A binder to the DUF1659 domain-containing protein from Bacillales must handle a chemically mixed surface, where hydrophobic side chains lie among amides, histidines and charged groups. Burying the former can be favorable, but polar atoms that lose their water need new hydrogen-bond partners. The binder here is an antibody Fv, with its heavy and light chains each numbered sequentially.

Target sequence: MASEVMNSSQLRIEYNHGMDLDGKPIYKAKNYSNLKTTATPDDILNVSIAMAGLQQHELVVVQRNSNFDIVSE

Starting design: VH: EVQLQQSGAELVRAGSSVKMSCKASGYNFTYFSLNWVKQRPGQGLEWIGYIFIKSGIKKYNEKFKGKTTLTVDKSSSTAYMQLRSLTSEDSAVYFCARTQPEGYGRYFDYWGQGTTLTVSS VL: DIQMTQTTSSLSASLGDRVTISCRASQDIGNNLNWYQQKPDGTVSLLIYYTSKLASGVPSRFSGSGSGTDYSLTISNLEQEDIATYFCQQNFKGSSTFGGGTKLEIK

Predicted starting complex, target first:
Amino acid sequence: MASEVMNSSQLRIEYNHGMDLDGKPIYKAKNYSNLKTTATPDDILNVSIAMAGLQQHELVVVQRNSNFDIVSE
Amino acid sequence: EVQLQQSGAELVRAGSSVKMSCKASGYNFTYFSLNWVKQRPGQGLEWIGYIFIKSGIKKYNEKFKGKTTLTVDKSSSTAYMQLRSLTSEDSAVYFCARTQPEGYGRYFDYWGQGTTLTVSS
Amino acid sequence: DIQMTQTTSSLSASLGDRVTISCRASQDIGNNLNWYQQKPDGTVSLLIYYTSKLASGVPSRFSGSGSGTDYSLTISNLEQEDIATYFCQQNFKGSSTFGGGTKLEIK
Repeated sequence: MASEVMNSSQLRIEYNHGMDLDGKPIYKAKNYSNLKTTATPDDILNVSIAMAGLQQHELVVVQRNSNFDIVSE
Repeated sequence: EVQLQQSGAELVRAGSSVKMSCKASGYNFTYFSLNWVKQRPGQGLEWIGYIFIKSGIKKYNEKFKGKTTLTVDKSSSTAYMQLRSLTSEDSAVYFCARTQPEGYGRYFDYWGQGTTLTVSS
Repeated sequence: DIQMTQTTSSLSASLGDRVTISCRASQDIGNNLNWYQQKPDGTVSLLIYYTSKLASGVPSRFSGSGSGTDYSLTISNLEQEDIATYFCQQNFKGSSTFGGGTKLEIK
């Protein structure tokens, strides 16, 4: 029986940097390596909101990018 | 043209909940955030919080956490604010307002007309 | 939290006058200071953003200035339609605070 095990995780935060000439929003990302694999979605969101409060641009999206090992049991 | 049309006046009993709406038109709803602002009779403006429409990410003024819930329905371009456990202190006019996220700071460029809430005992 | 103070709660002036409304922040807000007008019918609209930039459609008799913690709104050549309450707002770090408002009346 195969299963998957998260081996690494990265936090990705996007901020709104205004509008381009076509009236579309400009999003810029910050990535943070070494997010604990045990971090919960609530922890990640709370930290991301706190980090957003230390800079001027509006928080738009919070994402988790993770890699998983497929293992045999 | 950009418009924010708010729902009509509400008269509700203390202890109950109310949900009011802010319908957006004339712009791409998901590109912006919406703020909610409280104004008690004869008093100033108090920021409640915002919701970024695309992601549903919310930020609340600490004073209003536990009192308010912000939600959206993208398909109808409508934002909602629910107030719970109403008291006479919640009697106020409530505005919705759009954030313009330009590089020259953040400001509320369009406002709804306001929804009057009266809480009776 | 950043507190915004408008020490003058009401102000009377004559048509044609030049009026200045003050706003002070409890800390440096880096020119992230906006002004809103609330008409007697309750309608709120943006006047000025980022200290001195006029919003679309706002008459040039409105101007803003300031830096750091001290900001002001000036109305030159006061007109009847300028009867309103004026609020400053900081929106510096993702949370927002309004001043207490200055009610302008024409005598």

All structures and effects described here come from computational prediction, not from measurement. Each design is compared with the parent sequence, the best found up to that point. The starting design has no reliably predicted binding pose.

## Design 1: heavy 31 and 50

Heavy Tyr31Phe in CDR-H1, combined with heavy Tyr50Phe in CDR-H2, ranks worse than the starting design. Each substitution removes a hydroxyl and keeps the aromatic ring. Neither sequence docks convincingly, so the decline cannot be traced to a contact, and the parent sequence stands.

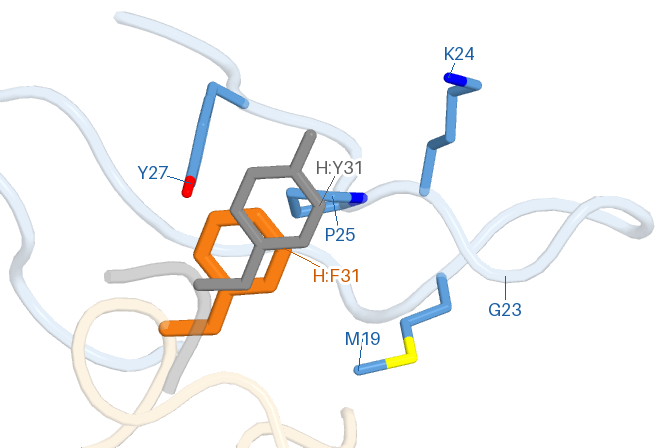
Heavy Tyr31Phe near target Met19, Lys24, Pro25 and Tyr27, with the old side chain gray, the new one orange and target residues blue. The close-ups each come from a single predicted structure, whose polar contacts are dashed; the discussion ignores those that don't recur across predictions.

## Design 2: heavy 31 and 50 again

Pairing heavy Tyr31Phe with heavy Tyr50Ser leaves predicted affinity about level, and the pair is not kept. This design differs from the previous one only at heavy 50, suggesting that small, polar serine is better tolerated there than phenylalanine. The pose remains too uncertain to show why.

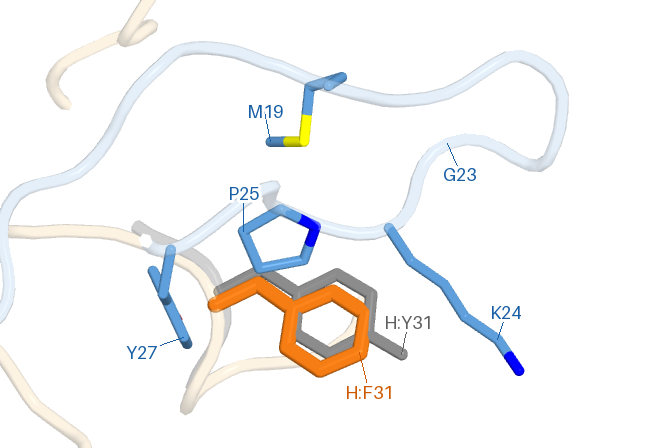
Heavy Tyr31Phe with target Met19, Gly23, Lys24, Pro25 and Tyr27.

## Design 3: light 93

Light Lys93Gly, in CDR-L3, ranks about the same as the parent sequence. Removing a long, positive side chain makes little difference while the binding mode is unresolved, and lysine stays.

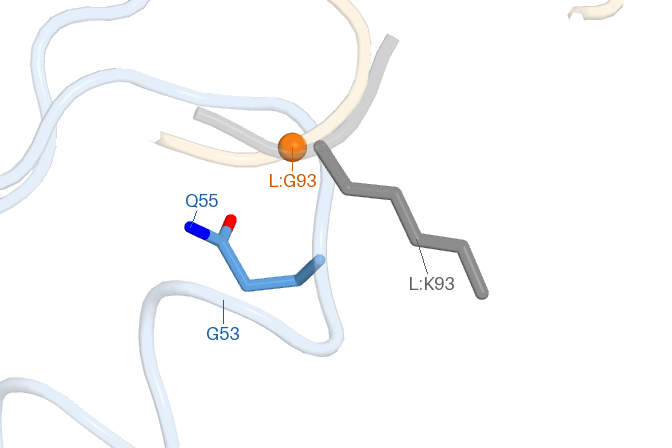
Light Lys93Gly with target Gly53 and Gln55.

## Design 4: heavy 31, 50 and 102

Together, heavy Tyr31Arg, Tyr50Met and Glu102Arg underperform in silico. They replace two aromatic rings with flexible chains and make the loops more positive, including a charge reversal in CDR-H3. No dependable pose emerges to separate their effects, and all three are discarded.

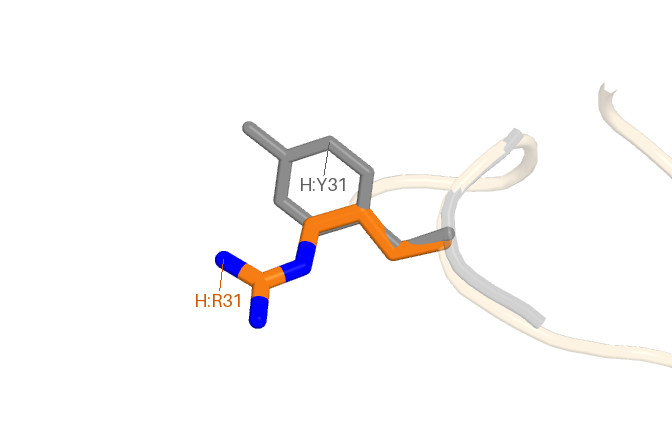
Heavy Tyr31Arg, with the old binder laid onto the new pose and no target residue close enough to draw.

## Design 5: heavy 106 and light 92

With heavy Arg106Tyr in CDR-H3 and light Phe92Asp in CDR-L3, predicted affinity falls. The pair removes a positive charge and adds a negative one, but the placement on the target is again too doubtful to explain the result. Neither is retained.

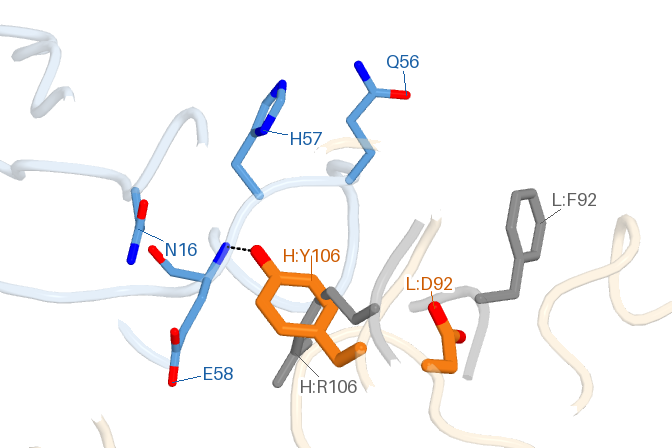
Heavy Arg106Tyr and light Phe92Asp with target Asn16, Gln56, His57 and Glu58.

## Design 6: light 32

Light Asn32Tyr, in CDR-L1, is predicted to boost binding. A credible pose now appears, with the tyrosine resting against target Gln56. An aromatic ring offers a glutamine a broader surface than asparagine can, which plausibly helps settle the antibody on this loop. This becomes the parent sequence.

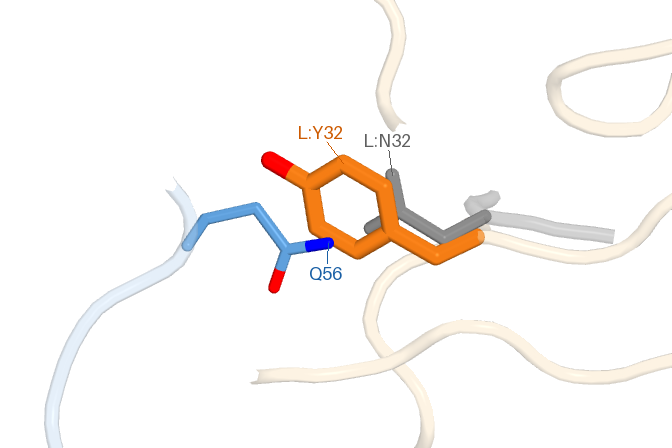
Light Asn32Tyr with target Gln56.

## Design 7: heavy 101 and 106

Heavy Pro101Asn and Arg106Asn, both in CDR-H3, together rank better. The proline lay against target Asn16 and made a backbone-to-backbone hydrogen bond with target Gly18, whereas Asn101 simply packs against Gly18. The arginine bonded to the backbone of target Gln56 and leaned on target Glu58, but Asn106 only grazes them.

Meanwhile, heavy Tyr50 gains packing on target Glu58 and a hydrogen bond to the backbone of target Leu59. The benefit may therefore come from a resettling of the interface, though neither substitution can be credited alone. Both are carried forward.

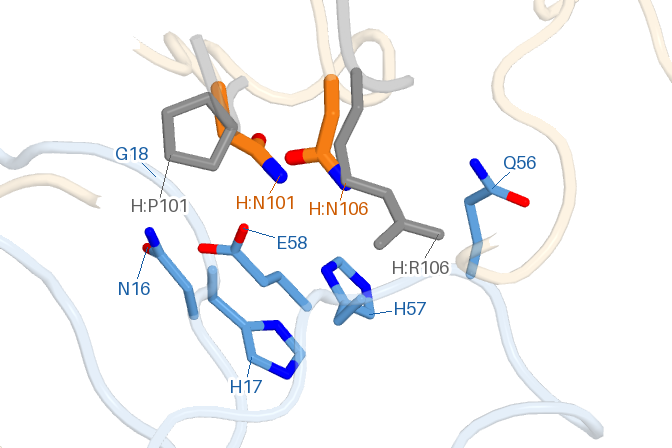
Heavy Pro101Asn and Arg106Asn with target Asn16 to Gly18 and Gln56 to Glu58.

## Design 8: heavy 31 and 54

Predicted affinity falls sharply with heavy Tyr31Gln and heavy Lys54His, the latter in CDR-H2. In the parent sequence, Tyr31 lies against target Lys24 and Pro25, and Lys54 just brushes target Tyr27. After substitution the pose is no longer trustworthy. Losing the ring is a plausible cause, since aromatics pack well on proline and on lysine's hydrocarbon stem, but the histidine may share responsibility. The pair is dropped.

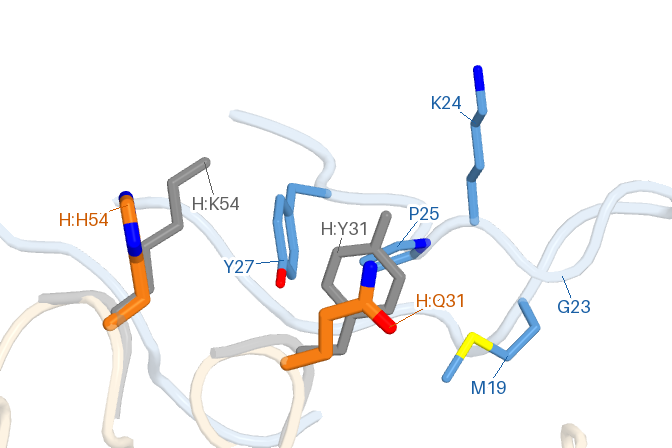
Heavy Tyr31Gln and Lys54His with target Met19, Lys24, Pro25 and Tyr27.

## Design 9: light 93 again

Light Lys93Ser ranks worse and is set aside. The lysine packs along target Leu54 and Gln55 while its backbone bonds to target Gln56; serine only packs on Gln56. Light Asn91 also loses its backbone bond to that glutamine.

A new hydrogen bond from light Tyr32 to target Gln56, and packing of light Phe92 on target Gln55 and Gln56, evidently do not compensate. The lysine's length seems to matter once this pose is established, which would explain why glycine was tolerated earlier.

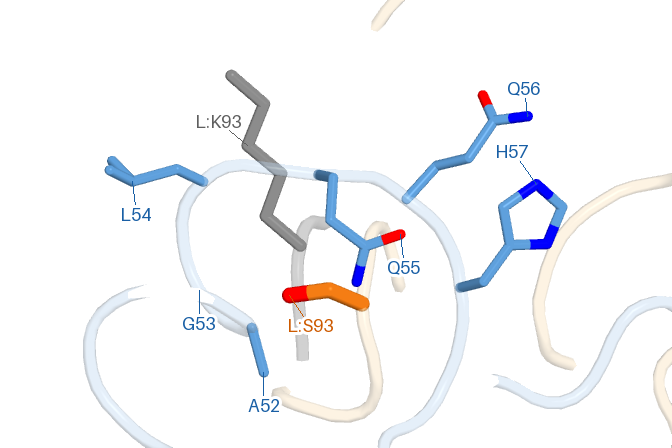
Light Lys93Ser with target Ala52 through His57.

## Design 10: heavy 31 alone

On its own, heavy Tyr31Met is predicted to diminish binding. Methionine keeps the contact with target Pro25 and gains a backbone hydrogen bond to target Tyr27, but gives up target Lys24. A flexible hydrophobic chain apparently covers this patch less well than a flat ring, so tyrosine remains.

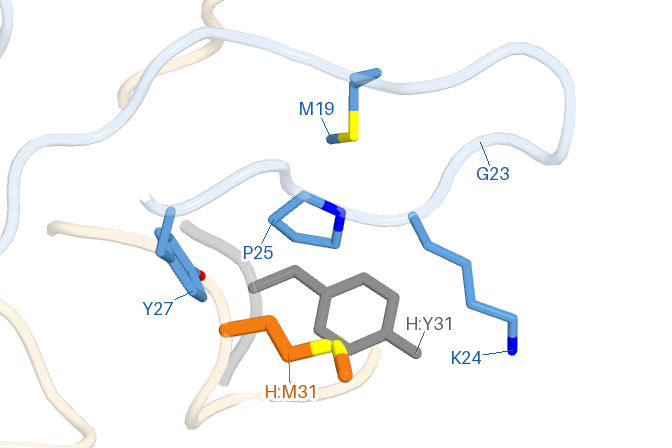
Heavy Tyr31Met with target Met19, Gly23, Lys24, Pro25 and Tyr27.

## Design 11: heavy 105, light 91 and 92

Heavy Gly105Ile in CDR-H3, with light Asn91Lys and Phe92Tyr in CDR-L3, outperforms the parent sequence in silico. Little changes locally. Gly105 grazed target Gln56, and isoleucine has no persistent target contact. Light 91 keeps its backbone bond to Gln56, while light 92 still only skims it.

The gains lie elsewhere: heavy Tyr31 reaches target Gly23, and heavy Asn101 packs on target Asn16 and bonds to the backbone of target Gly18. An indirect effect on loop shape is possible, but its source is not isolated. All three substitutions are adopted.

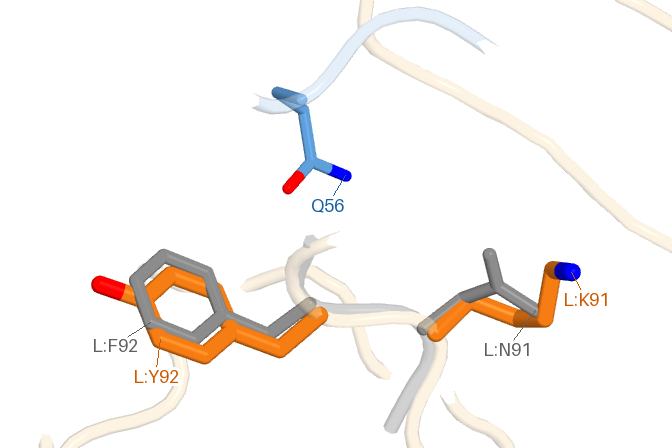
Light Asn91Lys and Phe92Tyr with target Gln56.

## Design 12: heavy 104

Heavy Tyr104Trp, in CDR-H3, underperforms in silico. Both residues pack on target Gln56 and His57 and bond to Gln56 through their backbone. With tryptophan, however, heavy Asn101 trades its bond to the target Gly18 backbone for one to target Glu58, and heavy Ile57 loses contact with target Val61. The larger ring may displace its neighbors without reaching anything new, and tyrosine is kept.

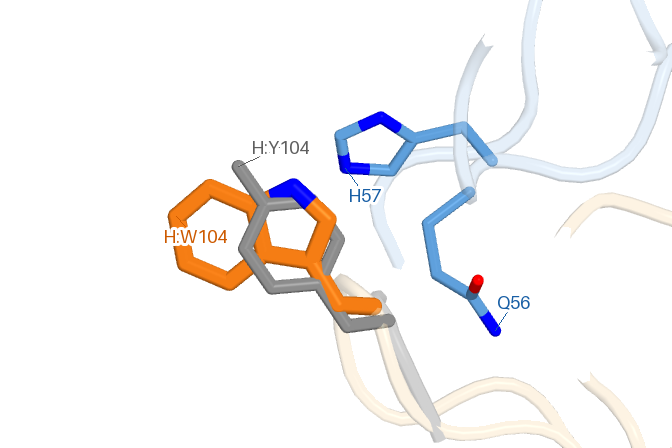
Heavy Tyr104Trp with target Gln56 and His57.

## Design 13: heavy 50 alone

Predicted affinity rises with heavy Tyr50Asp. The tyrosine's packing on target Glu58 and its bond to the target Leu59 backbone both disappear, and aspartate makes no lasting target contact. Instead, heavy Phe52 packs on target Glu58, heavy Asn101 hydrogen-bonds to that glutamate, and heavy Lys54 settles against target Tyr27. Heavy Tyr31 loses target Gly23, and heavy Ile57 loses target Val60.

A shorter side chain may give neighboring residues room to engage, consistent with serine faring better than phenylalanine earlier. Aspartate enters the parent sequence.

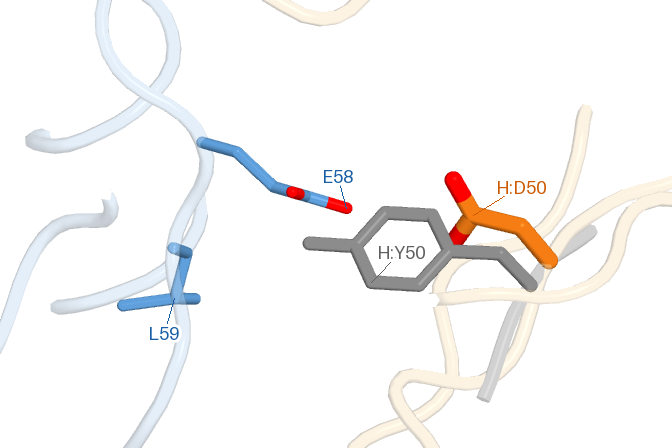
Heavy Tyr50Asp with target Glu58 and Leu59.

## Design 14: heavy 103

Heavy Gly103Trp, in CDR-H3, ranks worse and is not adopted. The glycine lightly touches target Asn16 to Gly18, Gln56 and His57, while tryptophan makes only a backbone bond to His57. Heavy Asn101 gains packing on target Glu58, and heavy Asn106 bonds to the target Gln56 backbone.

However, heavy Asn101 loses its bond to target Gly18, and heavy Asp50 comes close to the similarly negative target Glu58. Bulk in this confined spot probably shifts the loops unfavorably.

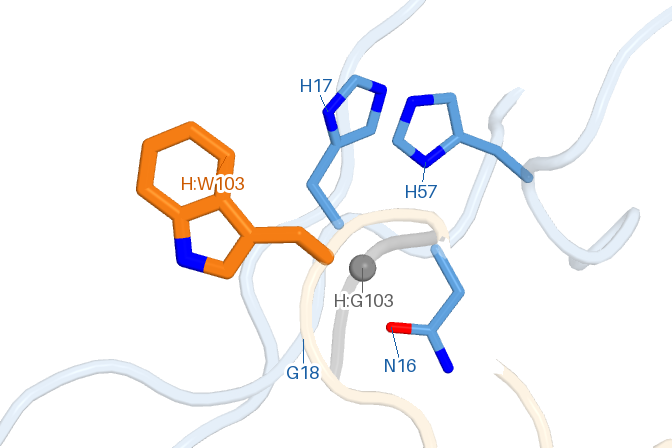
Heavy Gly103Trp with target Asn16, His17, Gly18 and His57.

## Design 15: light 32 again

The reversion light Tyr32Asn is predicted to diminish binding greatly. Asparagine scarcely reaches target Gln56, where the tyrosine packed. Heavy Tyr104 and light Lys91 both lose their backbone bonds to that glutamine, and light Lys93 lets go of target Leu54. The ring thus appears to support a network spanning both chains, and it stays.

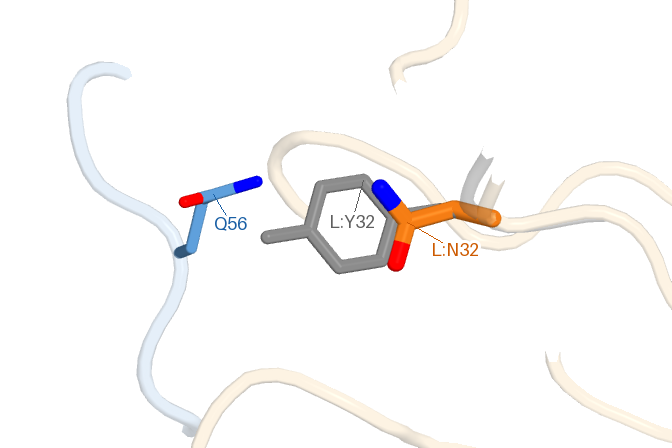
Light Tyr32Asn with target Gln56.

## What the predictions favor

Design 13 is the best overall, ranking far better than the starting design and giving a confidently predicted interface. It carries heavy Tyr50Asp, Pro101Asn, Gly105Ile and Arg106Asn, and light Asn32Tyr, Asn91Lys and Phe92Tyr.

Final design: VH: EVQLQQSGAELVRAGSSVKMSCKASGYNFTYFSLNWVKQRPGQGLEWIGDIFIKSGIKKYNEKFKGKTTLTVDKSSSTAYMQLRSLTSEDSAVYFCARTQNEGYINYFDYWGQGTTLTVSS VL: DIQMTQTTSSLSASLGDRVTISCRASQDIGNYLNWYQQKPDGTVSLLIYYTSKLASGVPSRFSGSGSGTDYSLTISNLEQEDIATYFCQQKYKGSSTFGGGTKLEIK

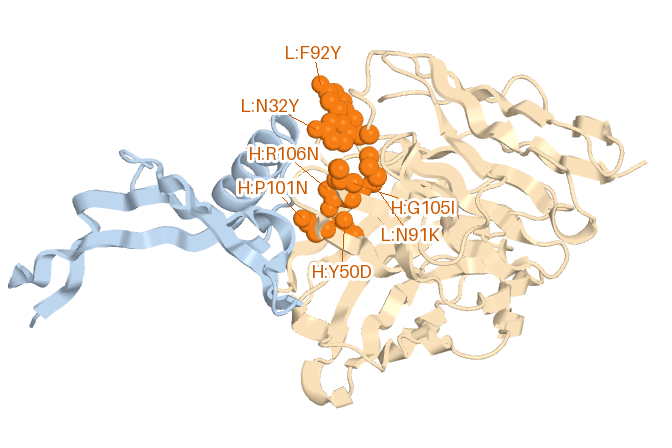
The final complex, with the target pale blue, the binder pale orange and side chains that differ from the start as orange spheres.

The predictions favor a binder that encloses target Gln56, with tyrosines at light 32 and heavy 104 and backbone hydrogen bonds from heavy 104, light 91 and light 93. A long side chain at light 93 suits target Leu54 and Gln55, and tyrosine at heavy 31 suits target Lys24 and Pro25.

Target Glu58 takes neutral hydrogen-bond partners, heavy Ser33 and Asn101. The latter also bonds to the target Gly18 backbone, a link lost in both lower-ranking tryptophan designs. Hydrophobic packing comes from heavy Phe32 on target Met19, heavy Phe52 on target Tyr27 and Val60, and heavy Ile57 on target Leu45, Leu59, Val61 and Val62, although these three binder positions were never varied.

The models favor a short, polar residue at heavy 50, provided any negative charge stays clear of target Glu58. They argue against tryptophan at heavy 103 or 104, against shortening light Lys93 in this pose, and against removing the ring at heavy 31 or, most clearly, at light 32.